Side-chain changes in a nanobody directed at an Oceanispirochaeta DUF3343 protein

The starting design is a 120-residue nanobody that meets its target, a DUF3343 domain-containing protein from Oceanispirochaeta, with all three CDR loops and part of its framework. Every structure described here is a prediction, and every effect on binding is computed from those structures rather than measured.

Target sequence: MHDFLFTFETTHQALKGEKYLKSLSYKVKLIPTPFEIFAECGFSLAVQLGEEGLEKVKNDKNWLHADCYLIIQESGGKKHYERV

Starting design: EVQLVESGGGLVQAGGSLRLSCAASGFTVSRNAMTWYRQAPGKEREWVAAINSGGYTIYADSVKGRFTISRDNSKNTVYLQMNSLKPEDTAVYYCNVLIKRSSGEVYNYWGQGTQVTVSS

In silico complex, binder last:
Amino acid sequence: MHDFLFTFETTHQALKGEKYLKSLSYKVKLIPTPFEIFAECGFSLAVQLGEEGLEKVKNDKNWLHADCYLIIQESGGKKHYERV
Amino acid sequence: EVQLVESGGGLVQAGGSLRLSCAASGFTVSRNAMTWYRQAPGKEREWVAAINSGGYTIYADSVKGRFTISRDNSKNTVYLQMNSLKPEDTAVYYCNVLIKRSSGEVYNYWGQGTQVTVSS
């Protein structure tokens, strides 16, 4: 299980994405896009997924997102975002 | 030149209220997502509330129902109304904006912060 971040072009896409992921019983949080990343919407979804979960949702046509990042917790409490 | 200036912090008893202001210049607040962060001593800076260009607002779980972010476009200012304050809310509060320039470059701006101290 790892933490992933999905970005969006519109607020509508982000809200629909939140509903979609919740309908699959994932723990998802709507957050401001981290200041290390720019996205047009300004909001992103943070969700915990395993490998199978990521494969299932990342390319699923039941929702639309812009980019997906792996969230890496570094020492000292800093986070790093790696596009996947 | 982009500037963000926070004000309105202070010392308050638990259960009290404060209203923070973030006065912005050099850009239009209503065209950008604006976020309030806070940082307690020895901790990483954490987001607490945000408002995007469309006026949609979101809150961290720890402050939902107690804090309200808003903006006044005529004053180019973002506010954070903080009610039912707890000692755990003690921190320096910062406002933040990311601005995409016509060049495509993105710049990250912070204010200097305003101290909020909640005594028990």

Numbering is sequential along each chain and follows no antibody scheme. The binder's CDR2 lies against a largely hydrophobic target patch formed by T11, L15, L30, I31, P32 and F43, with framework W47 also touching I31 and P32. Framework Y37 and W110 meet target F35, while CDR3 covers target F38. Salt bridges join binder D61 to target K29 and binder K100 to target E40. Each candidate is made from, and compared with, the best design so far, here called the working design.

The first candidate is Y56F in CDR2, where the tyrosine touches target T11, L15 and F43. In this model, it appears to leave binding no better or worse. Phenylalanine keeps the same neighbors, so the hydroxyl seems dispensable, and the distant K100 salt bridge disappears without evident cost. The starting design stays in place.

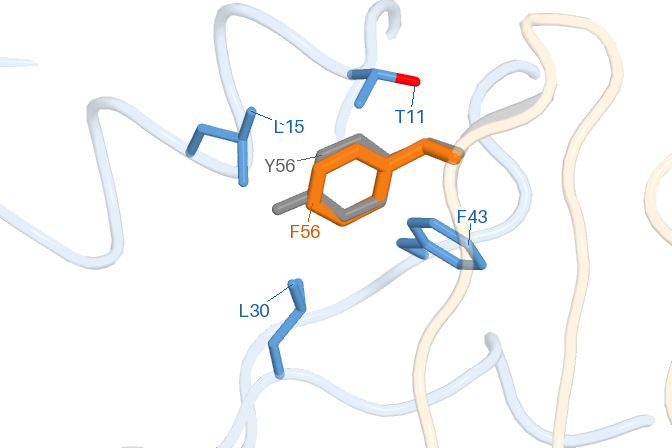
Y56F beside target T11, L15, L30 and F43, with the old side chain gray, the new one orange and target residues blue. Only one of the repeated predictions is pictured each time, with dashes for its possible hydrogen bonds; some don't hold up in repeat predictions, and the text doesn't count them.

A50Y replaces a CDR2 alanine that rests against target P32. On the prediction, it is a heavy loser for binding. The model finds no reliable placement for the binder, probably because there is too little room for a ring beside the proline.

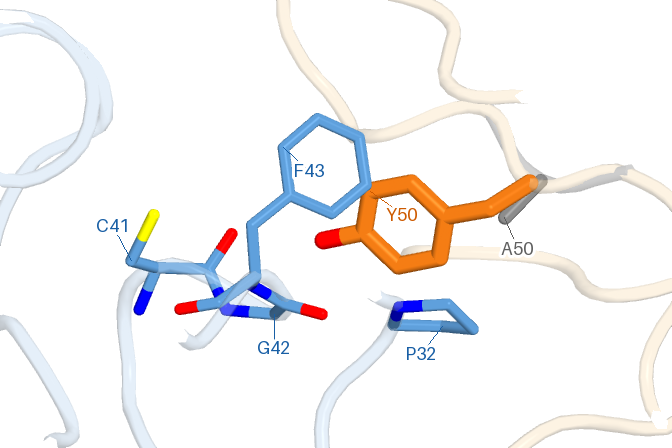
A50Y laid onto the earlier pose, near target P32, C41, G42 and F43.

A50L/N52H/I58F alters three CDR2 residues. A50 touches target P32, N52 hydrogen-bonds to T11 and touches F43, and I58 spans L30, I31, P32 and F43. Engineered into the working design, the mutations greatly loosen predicted binding. No dependable complex emerges. All three add bulk, which suggests crowding, though none can be singled out.

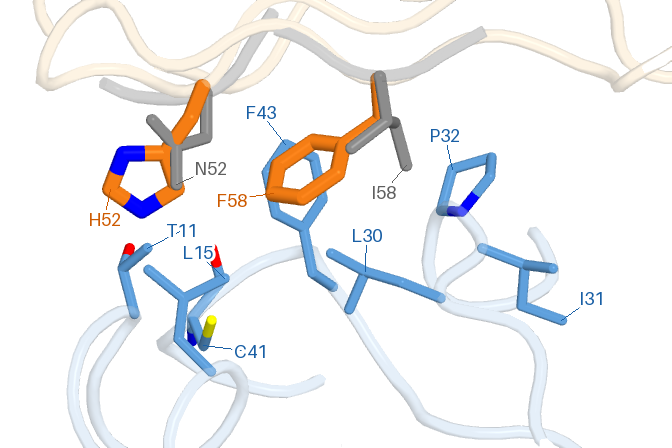
I58F and N52H laid onto the earlier pose, near target T11, L30, I31, P32 and F43.

N52E changes only the asparagine that meets target T11 and F43. The predicted direction for binding is downward. Glutamate retains the hydrogen bond and both neighbors, and binder Y56 even gains contact with target L30, so lost contacts are not the explanation. Placing a charge against a hydrophobic patch may be the cost.

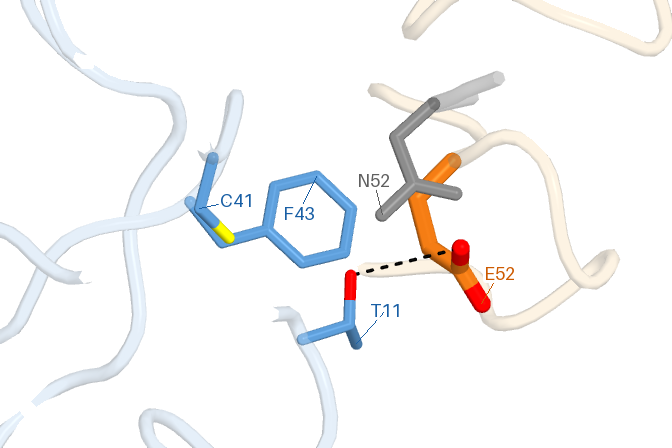
N52E with target T11, C41 and F43.

I58Y/K100H/V106A changes the isoleucine on the hydrophobic patch, the lysine paired with target E40 and the CDR3 valine against target F38. With these mutations, the computed verdict is severe impairment. The binder's position becomes uncertain, and crowding, a lost charge or reduced cover of F38 could each contribute.

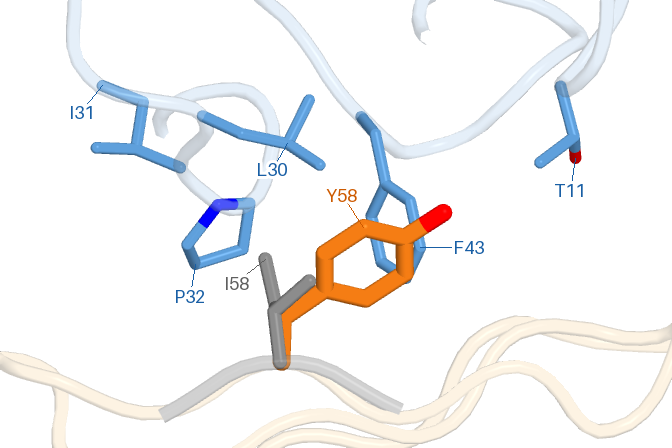
I58Y laid onto the earlier pose, near target L30, I31, P32 and F43.

K100L replaces the CDR3 partner of target E40 on its own. In this model, it appears to make the nanobody a poorer binder, and no trustworthy pose results. Leucine cannot complement the carboxylate, but since the bridge vanished harmlessly with Y56F, the lysine's length or polarity may matter as much as that pairing.

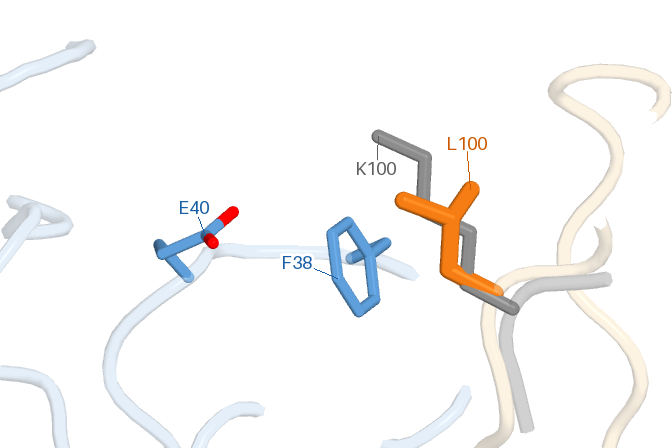
K100L with target F38 and E40.

T35M/N52R/L98F alters one residue in each CDR: T35 against target P32, N52 at target T11 and F43, and L98 against target F38. By prediction, the combination loses by a wide margin. The complex cannot be modelled with confidence. Three larger side chains may overfill the interface, but their effects are inseparable.

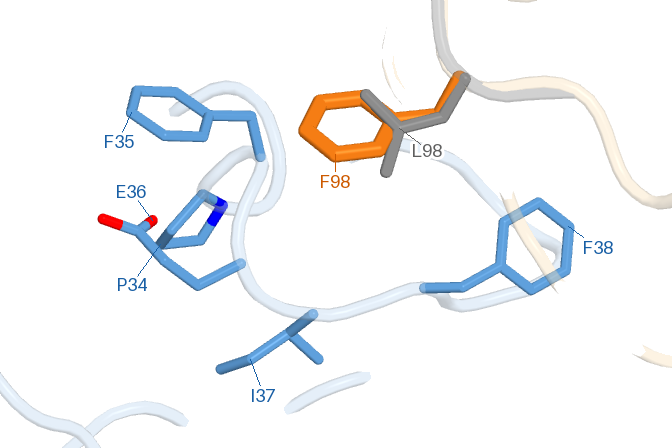
L98F laid onto the earlier pose, beside the target loop from P34 to F38.

L98N puts an amide in place of the leucine touching target F38. Built into the working design, it tightens predicted binding. Asparagine hydrogen-bonds to the backbone of target F35 and I37, and binder N52 gains a bond to the backbone of target C41. The target loop evidently offers polar groups that leucine cannot satisfy, a likely source of the gain. This candidate becomes the working design.

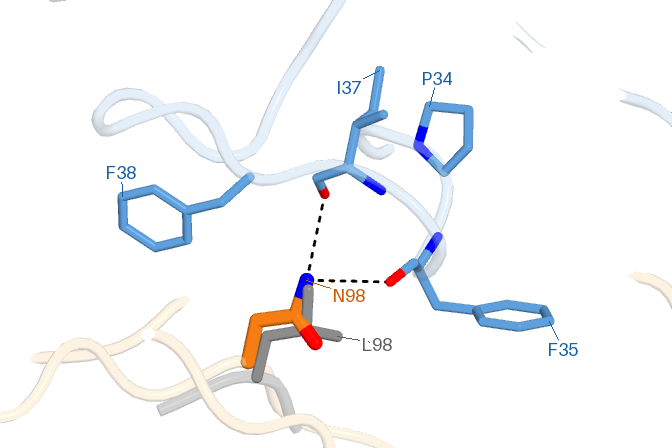
L98N with target P34, F35, I37 and F38.

T35L replaces the CDR1 threonine against target P32. Modelled binding moves sharply downward. Leucine still reaches the proline, but binder Y37 loses target F35, binder E44 loses target G77, and the bond to C41 disappears. Such scattered losses suggest that leucine's shape shifts the binder's seating.

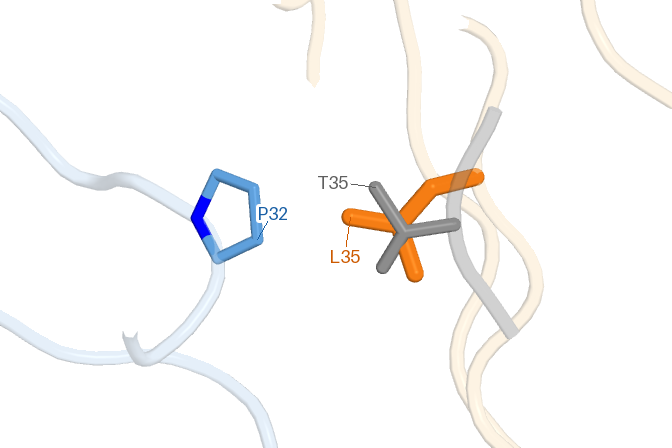
T35L beside target P32.

A33N changes a CDR1 alanine that only grazes target G42. The computed verdict for binding is improvement. Asparagine makes fuller contact with G42 and hydrogen-bonds to the backbone of target E40, although the K100 salt bridge drops out. It probably fills space that alanine left unused. A33N joins L98N in the working design.

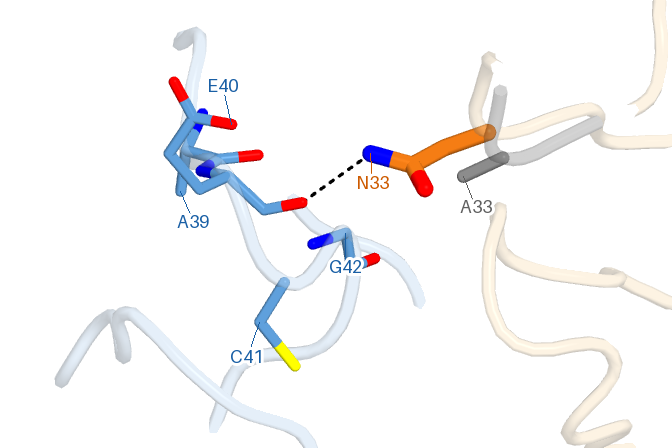
A33N with target A39, E40, C41 and G42.

N33T/Y56L/N98W replaces both new asparagines, N33 at target E40 and G42 and N98 at target F35 and I37, along with the tyrosine over target T11, L15 and F43. In this model, the set appears to make a better binder. Binder T33 gives up the backbone bond but touches G42 and F43, while L56 keeps L15 and F43. W98 retains hydrogen bonds to the F35 and I37 backbone and lies against F35, I37 and F38.

Elsewhere, binder Y37 bonds to the target F35 backbone, binder E44 reaches target K78, and the K100 salt bridge returns, while the C41 bond and binder N108's contact with F35 are lost. Tryptophan's combination of a hydrogen-bond donor and a broad ring plausibly suits this loop, but the gain belongs to the three mutations together. All are carried forward.

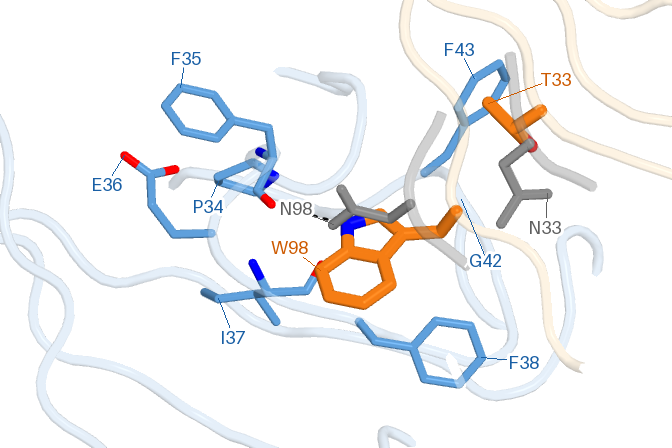
N98W and N33T with target F35, I37, F38, G42 and F43.

V106F enlarges the CDR3 residue against target F38. The prediction makes it a heavy loser. Phenylalanine still touches F38, but binder K100 no longer does, and the bonds from Y37 to target F35 and from W98 to target I37 are lost. The ring seems to disturb its neighbors' fit.

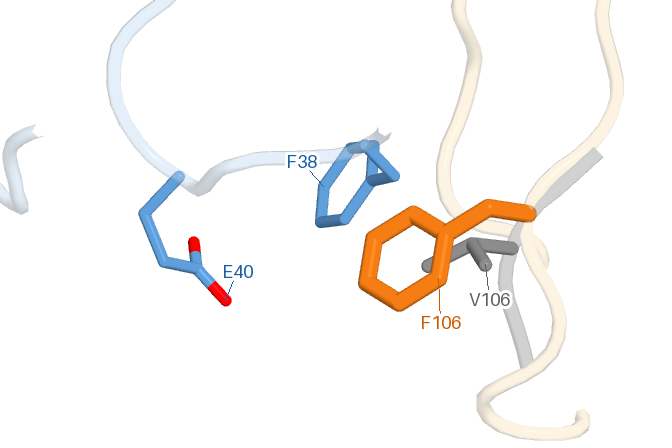
V106F with target F38 and E40.

A50F/W98V/K100E changes the alanine at target P32, the tryptophan on the F35 to F38 loop and the lysine at target F38 and E40. Introduced together, they drastically loosen predicted binding. The binder adopts a different pose, with F50 against target V84, V98 against target R83 and E100 forming a salt bridge to R83. The original site presumably no longer fits, and the new contacts are a poor substitute.

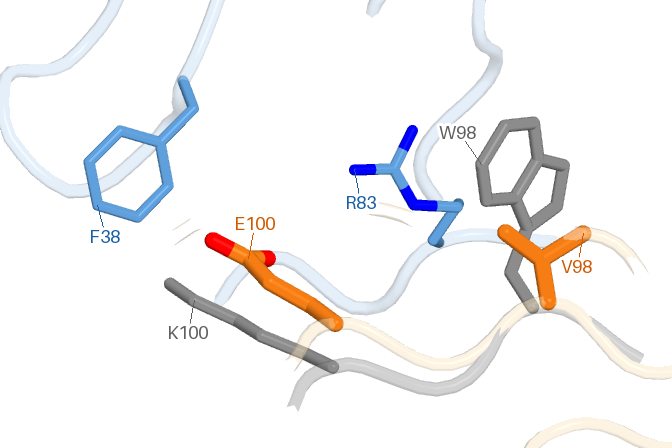
W98V and K100E with target F38 and R83, the old binder laid onto the new pose.

W98I alone replaces the tryptophan that engages target F35, I37 and F38. The predicted direction for binding is downward. Isoleucine touches only F35 and makes neither backbone bond, and binder Y37 loses its bond too. Together with L98N, this suggests that position 98 benefits from a hydrogen-bonding side chain.

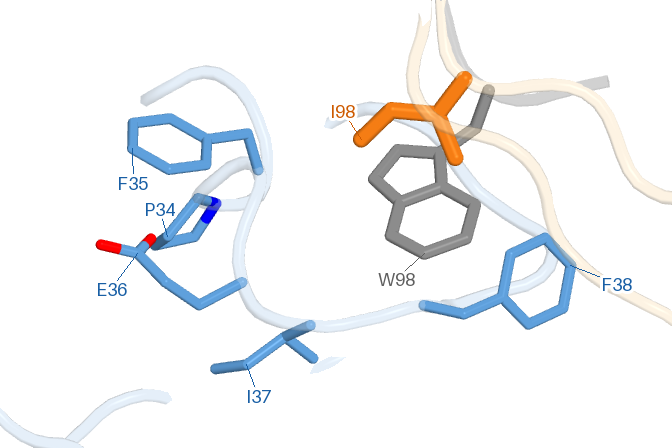
W98I beside the target loop from P34 to F38.

T35I returns to the threonine against target P32. The computed verdict is essentially no change, so threonine stays. Isoleucine keeps the proline contact, and only binder E44's contact with target G77 is lost. Unlike leucine, which was tried in an earlier design, isoleucine shares threonine's branching at the beta carbon, so shape may count for more than the hydroxyl.

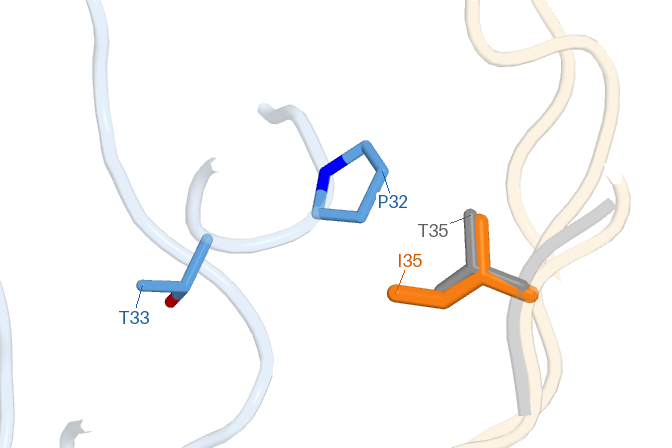
T35I with target P32 and T33.

Y107F alters a CDR3 tyrosine with no consistent target contact. In this model, binding appears about the same. Phenylalanine likewise stays clear of the target, which probably explains the indifference, and the mutation is not kept.

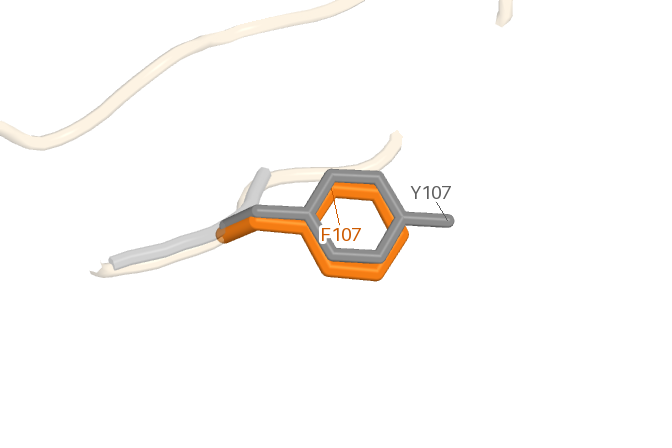
Y107F, with no target residue close enough to be drawn.

L56F/N96H/W98F changes the leucine on target L15 and F43, a CDR3 asparagine that just brushes target F35, and the tryptophan on the F35 to F38 loop. As predicted binders go, this one loses badly. F56 adds target L30, H96 remains marginal, and F98 touches target P34, F35 and F38 without hydrogen bonds. Binder N108 gains a bond to the F35 backbone as Y37 loses its own. The missing donor at 98 is a plausible cause, though it is not isolated here.

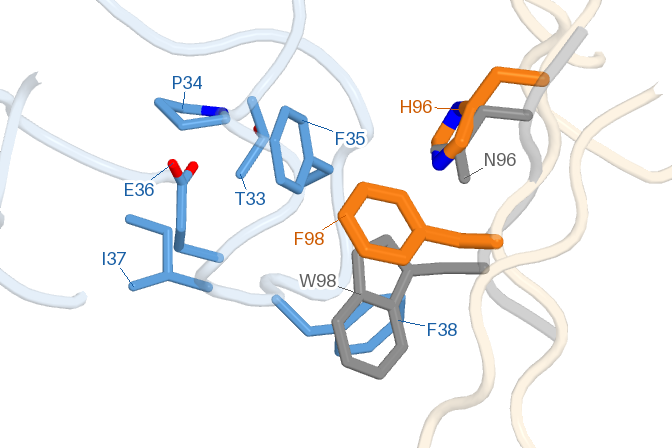
W98F and N96H beside the target loop from T33 to F38.

N52Y replaces the asparagine at target T11 and F43. Placed in the working design, it greatly loosens modelled binding. No credible pose is found. Given the result with glutamate, this site appears to prefer a compact, neutral residue.

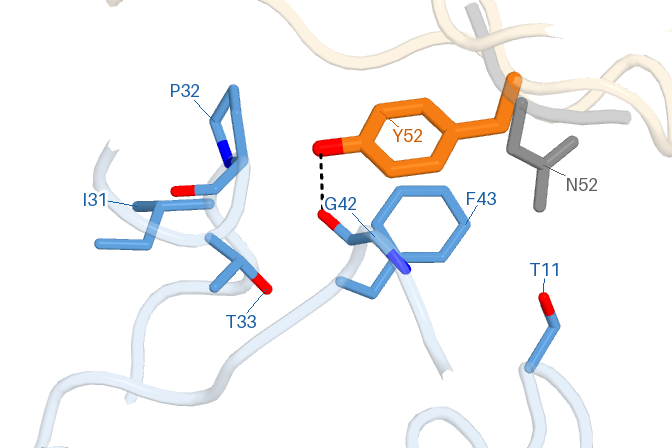
N52Y with target T11, P32, G42 and F43.

A50K/N52D/N108Y alters the alanine at target P32, the asparagine at target T11 and F43, and a CDR3 asparagine at the fringe of target F35. Predicted binding moves steeply downward. The model cannot settle on a placement. Two new charges at the hydrophobic patch may be responsible, although the tyrosine cannot be excluded.

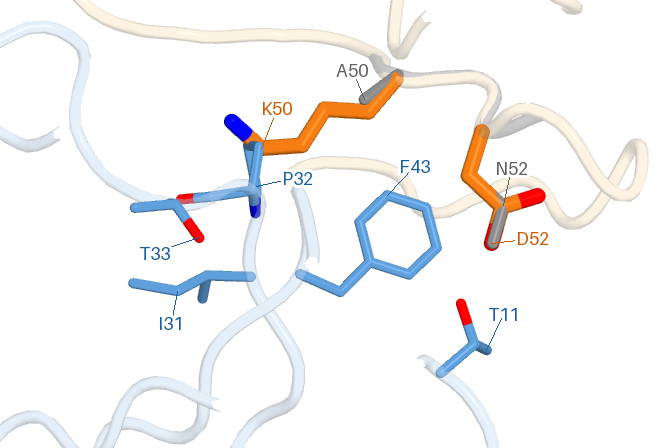
A50K and N52D laid onto the earlier pose, near target T11, P32 and F43.

The best design overall is therefore the one produced by N33T/Y56L/N98W, which differs from the start by A33T/Y56L/L98W. It is predicted to bind far better than the starting design, with a confidently modelled interface.

Final design: EVQLVESGGGLVQAGGSLRLSCAASGFTVSRNTMTWYRQAPGKEREWVAAINSGGLTIYADSVKGRFTISRDNSKNTVYLQMNSLKPEDTAVYYCNVWIKRSSGEVYNYWGQGTQVTVSS

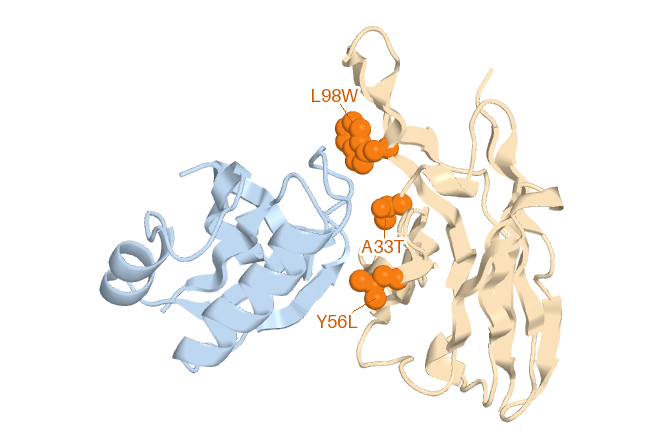
The final complex, with the target pale blue, the binder pale orange and side chains that differ from the start as orange spheres.

The predictions favor a binder that treats the target's two main surfaces differently. At the patch around target P32 and F43, they favor a close fit: alanine at binder position 50, a beta-branched threonine or isoleucine at 35, and neutral asparagine at 52. W47 and I58 supply hydrophobic cover, though neither was varied alone. Position 56 accommodates an aromatic residue or, in the final combination, leucine, and position 33 benefits from a modest polar side chain reaching target G42.

At the target loop from F35 to F38, the predictions favor hydrogen bonds to the backbone alongside hydrophobic contact, provided here by binder W98 and Y37, with W110 against F35, a compact V106 against F38 and lysine at 100 near E40. They disfavor rings at 50, 52 and 106, leucine at 35 or 100, a negative charge at 52, and a side chain at 98 that cannot form hydrogen bonds.